# Changing a nanobody against a MerR family regulator

Our target is a DNA-binding transcriptional regulator of the MerR family, from Actinomycetes.

Target sequence: MSSPDAASSPDVASADRDEPTLKVGEVAERVRLSHRTVRYYDDEGLLTAARSAGNYRLYAERDVERLLLIRVLKPLGYTLEEMRELLHLVASLEDPDHRPTDREREELETFTVDVKRRRDRLAEQLAAADDFYASLEGRLG

Starting nanobody, numbered sequentially along its chain: QVQLVESGGGLVQAGGSLRLSCAASGFTVSSNNMYWYRQAPGKEREWVAAIFRVANIIEYADSVKGRFTISRDNAKNTVYLQMNSLKPEDTAVYYCYVGDKGDYWGQGTQVTVSA

Here is the predicted structure of the unmutated complex.
Amino acid sequence: MSSPDAASSPDVASADRDEPTLKVGEVAERVRLSHRTVRYYDDEGLLTAARSAGNYRLYAERDVERLLLIRVLKPLGYTLEEMRELLHLVASLEDPDHRPTDREREELETFTVDVKRRRDRLAEQLAAADDFYASLEGRLG
Amino acid sequence: QVQLVESGGGLVQAGGSLRLSCAASGFTVSSNNMYWYRQAPGKEREWVAAIFRVANIIEYADSVKGRFTISRDNAKNTVYLQMNSLKPEDTAVYYCYVGDKGDYWGQGTQVTVSA
């Protein structure tokens, strides 16, 4: 029996992102994190769609995306609690049954400005590290 | 219907380059995590590269990092794998993959690198 939407919708992939099919090893490989780190973020409540049965955990494509987002946010200096709140906000805004409030839109705007500020600070730190590294190489050479 | 069609494979000398293409239909490549895998004769299929929808994060297997580049062209709904400095060890059938609704694989394209 063929699917009624097999040829008609570019959003087929998003409809399946909540289906838990991935073992911790598969997730860890794709996001370049250790098994322990993936389990840690799951235990801390940052992964929400990966309830497993029995003796192992199963993760969804959404959890891959959450882990990748954590990888971006952590170097920007966000704390675990800040990341939990931000992942919560993103999940609410992606819910097709949820109408974003003016407050949620303002929170997203504030977050966007904050990310830019933190990104700019990292760029400054990188430039300073580059200068220091070049100084050391010059003394060796 | 989700469909992936790989092309661009062939025979090339070690040190050479090839560009693989994965034309997608039934979904938008920019809205999905897209992967390249490869399978050498007698070996298990192994991950090669990914381009993720989150922040366009790109990851490579250690064996190809620095030599291969994944990219996508959203207007053509196509993902590419630029393979430089090819080695005989890169000989394999290369597969495009989208993992969000299960196992949607392309048919594969053969890459053969001669010494």

Every structure and every change in binding here is computed rather than measured.

## Step 1: G99I

The predicted consequence of G99I is much stronger binding. Gly99, in the binder's CDR3 loop, has no lasting contact, whereas isoleucine rests against the target's Ala15, Asp16, Arg17 and Glu61. The binder shifts, and its Asp100 and Asp103 form backbone hydrogen bonds with target Arg17 and Ala15, respectively. The branched side chain probably fills a gap and steadies the two loops against each other. We keep it.

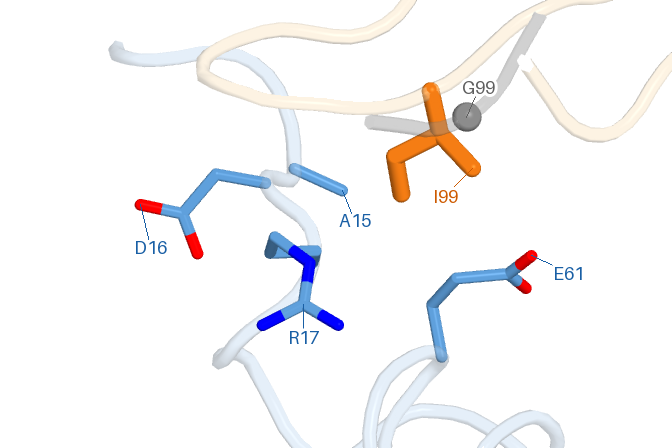
G99I near target Ala15, Asp16, Arg17 and Glu61, with the old binder laid onto the new pose, the old side chain gray, the new one orange and target residues blue. In every panel, a dashed line is a polar contact in that particular model; the discussion ignores those that don't recur across predictions.

## Step 2: R53I

Following R53I, predicted binding falls far below that of the best design so far. Arg53, in CDR2, forms a salt bridge with target Glu65, although it lies near the target's positive Arg17. Isoleucine finds no stable partner, and CDR3 loses its new backbone bonds. The bridge apparently outweighs the repulsion, so arginine stays.

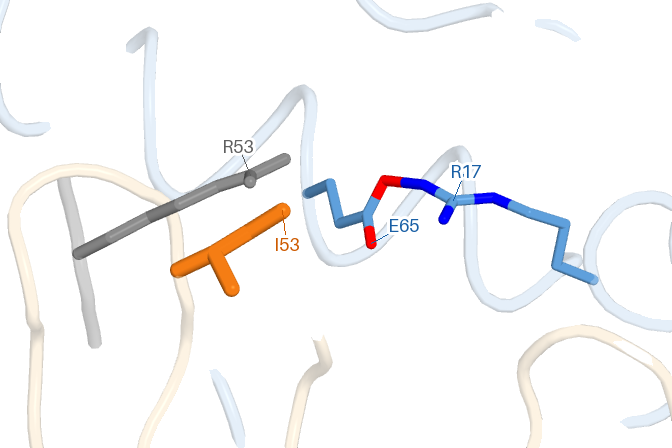
R53I with target Arg17 and Glu65.

## Step 3: Y35K

In this binder, Y35K sharply reduces predicted binding. Tyr35, in CDR1, lies against target Arg30 and Glu61 and hydrogen-bonds to the latter. With lysine, the binder cannot be placed reliably, so we can only suspect that a flexible, positive chain replaces the ring poorly beside an arginine. We keep tyrosine.

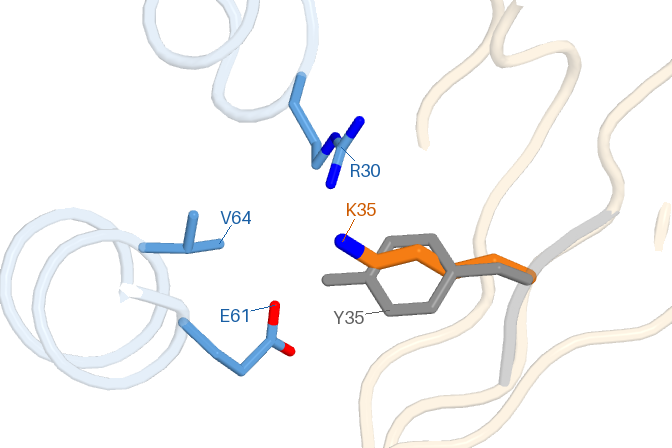
Y35K laid onto the earlier pose, with target Arg30, Glu61 and Val64.

## Step 4: K101R

K101R seems to help binding in the prediction. Lysine and arginine at this CDR3 position are both positive, and both only graze target Asp16, so the contacts do not explain the gain. The best design so far now carries G99I+K101R.

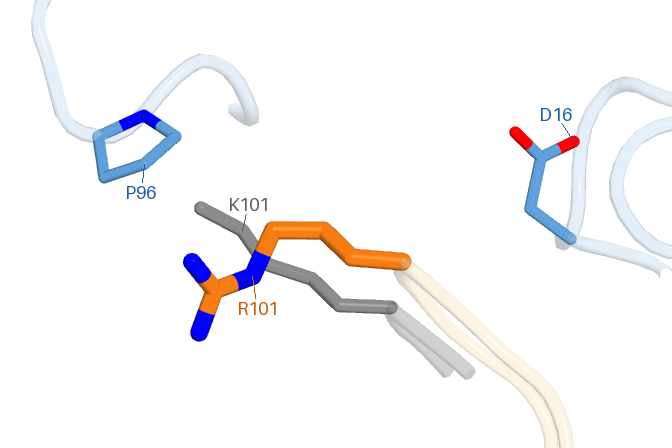
K101R with target Asp16 and Pro96.

## Step 5: A55P

Due to A55P, the modelled interaction is badly undermined. Ala55, in CDR2, only brushes target Val72, and proline holds no contact. Binder Val54 also loses its packing against target Glu65 and Leu68, as does binder Asn33 against Glu65. Proline's rigid backbone may distort the loop, and we discard it.

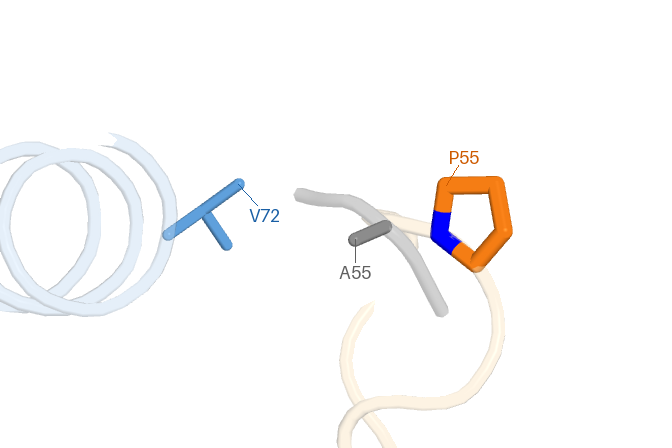
A55P with target Val72.

## Step 6: N33Y

N33Y results in much weaker predicted binding. The small amide of Asn33, in CDR1, hydrogen-bonds to both Glu61 and Glu65 on a target helix. The tyrosine variant has no trustworthy placement, perhaps because the ring is too bulky here. Asparagine remains.

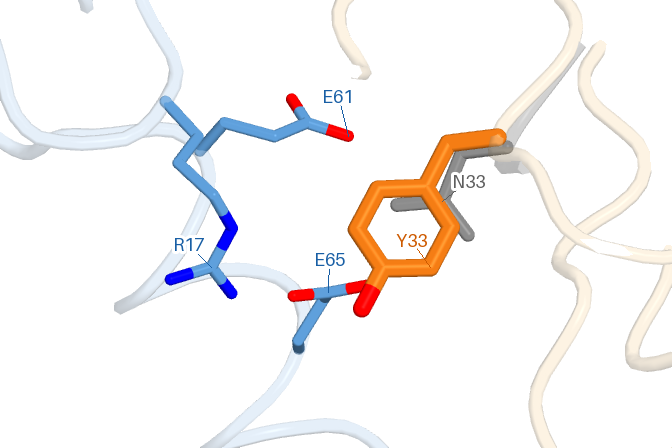
N33Y laid onto the earlier pose, with target Arg17, Glu61 and Glu65.

## Step 7: D103Y

After D103Y, computed binding is greatly reduced. Asp103, in CDR3, hydrogen-bonds to target Ser14 and the backbone of Ala15. Tyrosine still leans on Ala15 but makes none of these bonds, and the binder shifts, losing packing at its Asn33, Tyr35 and Ile99. A short polar group seems to suit this target loop, so we keep aspartate.

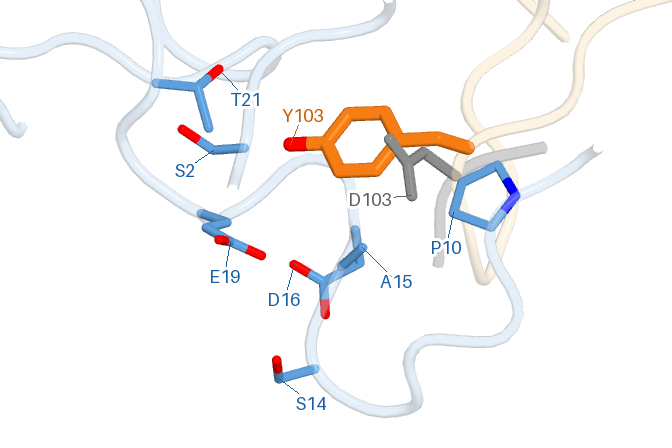
D103Y with target residues including Ser14, Ala15 and Asp16.

## Step 8: F52L

In this nanobody, F52L is expected to cut binding steeply. Phe52, in CDR2, covers the target's hydrophobic Val64 and Leu68. Leucine is hydrophobic too, yet leaves the binder's position uncertain, suggesting that the ring's size and flat shape matter. We drop the change.

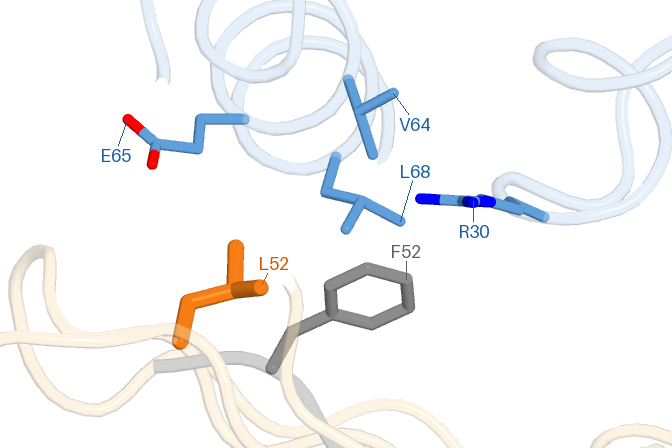
F52L with target Arg30, Val64, Glu65 and Leu68.

## Step 9: I99L

I99L appears to hurt predicted binding severely. Leucine retains this CDR3 position's contacts with target Asp16, Arg17 and Glu61 but loses Ala15. The binder moves, and its Asp100 gives up a backbone bond and a salt bridge to target Arg17. The side chains are equal in size, so their branching probably makes the difference. Isoleucine stays.

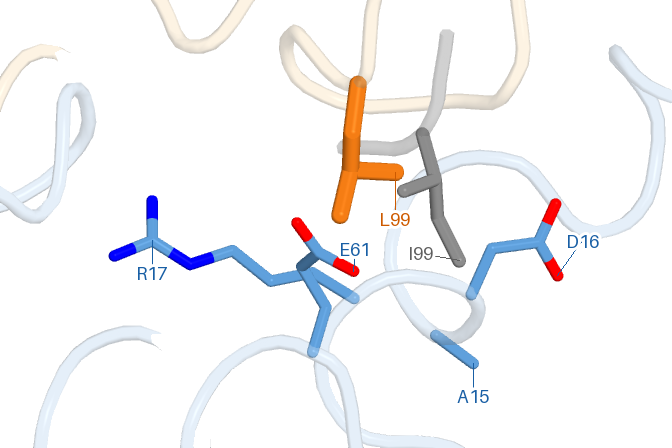
I99L with target Ala15, Asp16, Arg17 and Glu61.

## Step 10: I57T

Because of I57T, the computed interaction is much weaker. Ile57, in CDR2, sits against target Leu68, while threonine only skims Leu68 and Arg71. CDR3 also loses its salt bridge to target Arg17 and its hydrogen bond to Ser14. A smaller, polar residue likely covers the leucine poorly, and we set it aside.

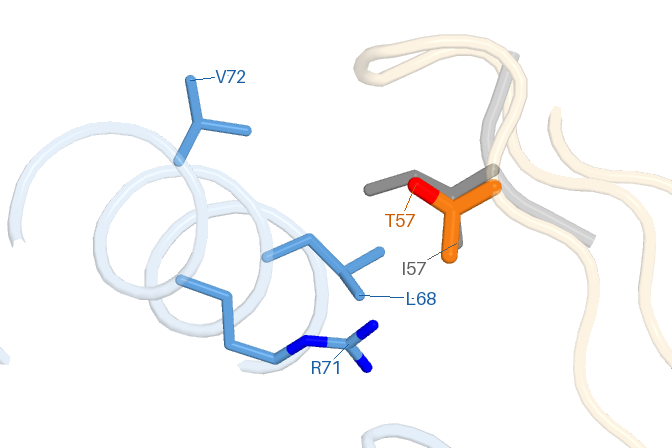
I57T with target Leu68, Arg71 and Val72.

## Step 11: D103W

The consequence of D103W is a large loss of predicted binding. Tryptophan spreads from CDR3 across target Pro4, Ala15, Glu19 and Thr21, and binder Arg53 gains a salt bridge to target Glu94. But aspartate's hydrogen bonds disappear, as does the backbone bond from binder Asp100 to target Arg17. As with tyrosine, packing seems not to repay the lost bonds. We retain aspartate.

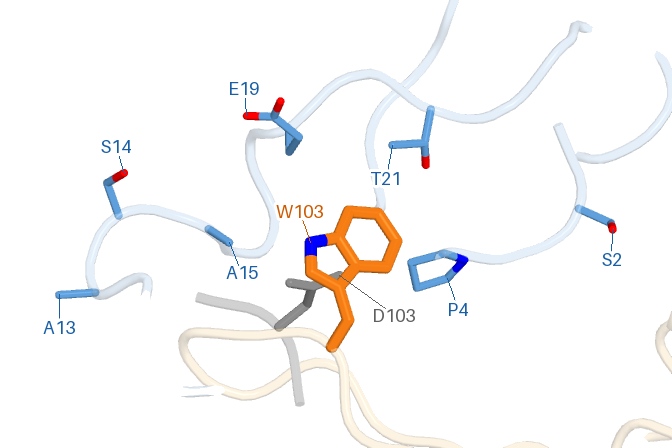
D103W with target residues including Pro4, Ser14, Ala15, Glu19 and Thr21.

## Step 12: A55S

Following A55S, modelled binding drops sharply. Serine, like alanine, scarcely reaches target Val72 from CDR2. Elsewhere, binder Arg53 gains a bridge to target Glu94, while binder Tyr35 loses its packing with target Arg30, and binder Asp100 its bridge to target Arg17. The local contacts do not explain so large an effect. Alanine stays.

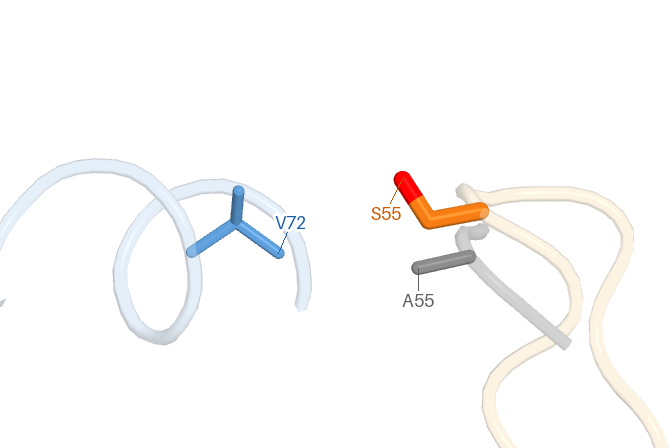
A55S with target Val72.

## Step 13: I99E

In this design, I99E greatly lowers predicted binding. Of isoleucine's packing partners, glutamate keeps only target Arg17, and it brings a negative charge near target Asp18. CDR3 also loses its backbone bond to Arg17. Repulsion and poorer packing may both contribute, and we reject the change.

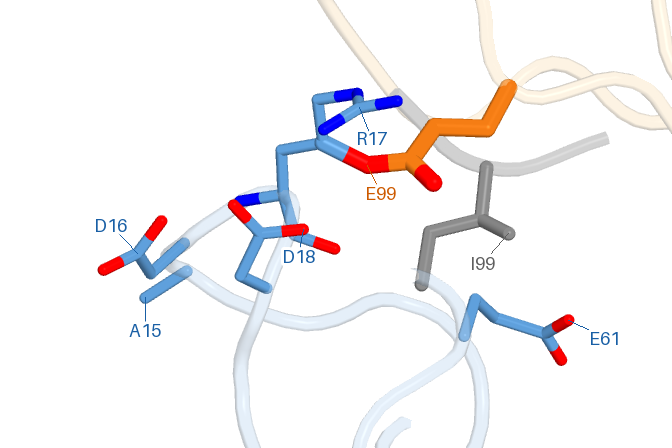
I99E with target Ala15, Asp16, Arg17, Asp18 and Glu61.

## Step 14: R53I

R53I, now tried with K101R present, again seems very harmful to computed binding. The salt bridge from CDR2 to target Glu65 vanishes, and isoleucine makes no lasting contact. A new backbone bond between binder Gly102 and target Ala15 apparently cannot compensate, so we keep Arg53.

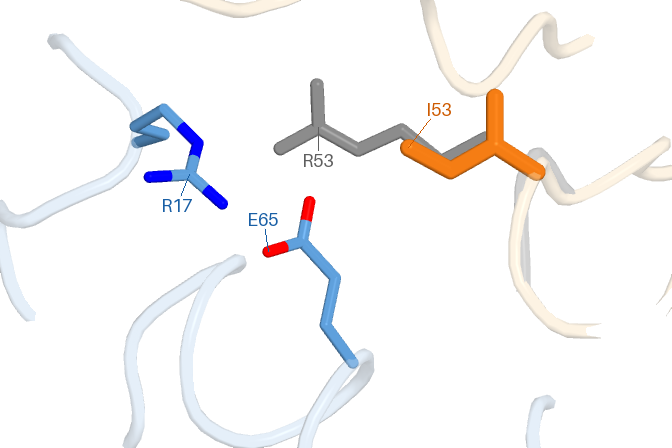
R53I with target Arg17 and Glu65.

## Step 15: V54M

Owing to V54M, the predicted interaction is weakened. Val54, in CDR2, nestles against target Glu65, Leu68 and Leu69. Methionine keeps both leucines but loses Glu65. Compact valine probably fits this helical surface better than a long, flexible chain, and it stays.

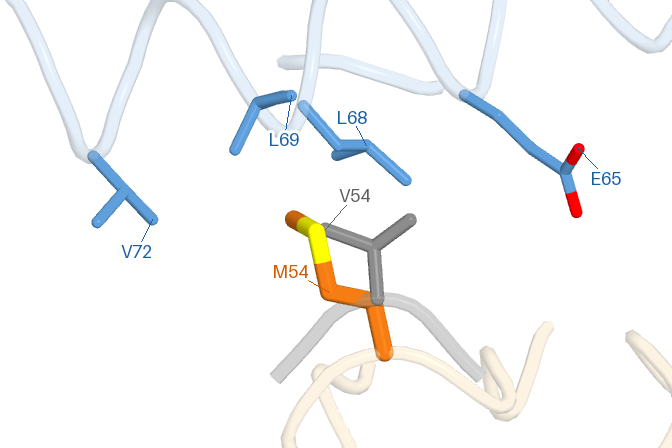
V54M with target Glu65, Leu68, Leu69 and Val72.

## Step 16: F52Y

The expected result of F52Y is weaker binding. The CDR2 ring still covers target Val64 and Leu68, and its new hydroxyl bonds to the backbone of target Arg30. However, binder Tyr35 loses its packing against that arginine, which may cost more than the bond provides. We keep phenylalanine.

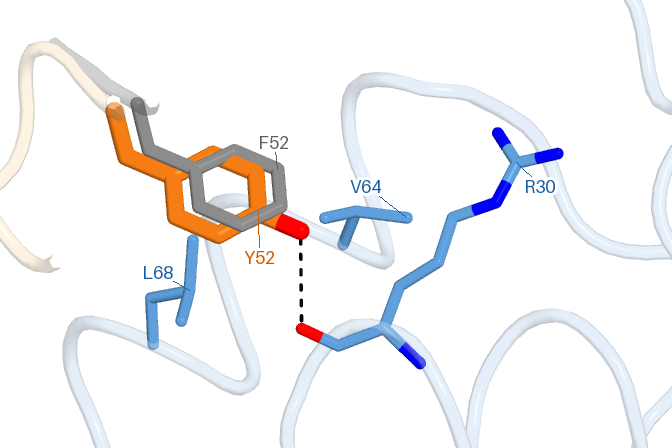
F52Y with target Arg30, Val64 and Leu68.

## Step 17: Y104R

After Y104R, predicted binding is far lower. Neither residue at this CDR3 position holds a target contact, yet the binder shifts. Its Ile99 loses target Ala15, and its Asp100 loses the backbone bond to target Arg17. Tyrosine may support the loop's shape indirectly, and we leave it in place.

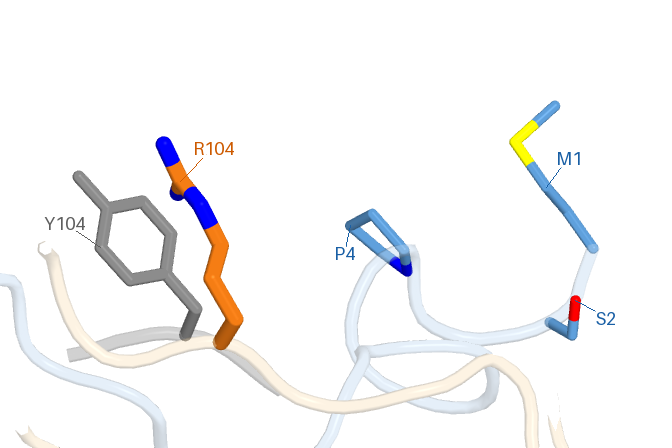
Y104R with target Met1, Ser2 and Pro4.

## The resulting design

The best design overall carries G99I+K101R. It is predicted to bind far better than the starting nanobody, and its interface is modelled with confidence.

Final sequence: QVQLVESGGGLVQAGGSLRLSCAASGFTVSSNNMYWYRQAPGKEREWVAAIFRVANIIEYADSVKGRFTISRDNAKNTVYLQMNSLKPEDTAVYYCYVIDRGDYWGQGTQVTVSA

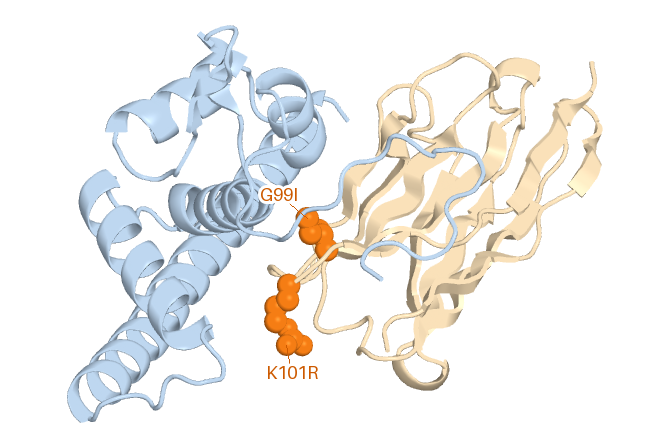
The whole final complex, with the target pale blue, the binder pale orange and the side chains that differ from the start as orange spheres.

So what does this target want? Along its loop from Ser14 to Arg17, the predictions favor isoleucine at binder position 99, with binder Asp100 and Asp103 supplying backbone pairing and polar contacts. They also prefer arginine to lysine at 101, for reasons the contacts leave open.

On the target's helical patch of Val64, Leu68 and Leu69, they favor closely fitting hydrophobic side chains: the binder's Phe52, Val54 and Ile57. The neighbouring target Glu61 and Glu65 are best served by hydrogen-bond donors and a positive charge, from binder Asn33, Tyr35 and Arg53. The framework adds contacts that no step tests, including binder Trp47 against target Glu29 and Arg30, and salt bridges from binder Glu59 and Asp62 to target Arg32.

In the binder, the predictions argue against large rings at 33 or 103, lysine at 35, losing the charge at 53, and polar replacements at 57 or 99. They also favor leaving Ala55 and Tyr104 alone, though these hardly meet the target. Even similar side chains fall short at 52, 54 and 99, which suggests that matching this surface takes shape as well as chemistry.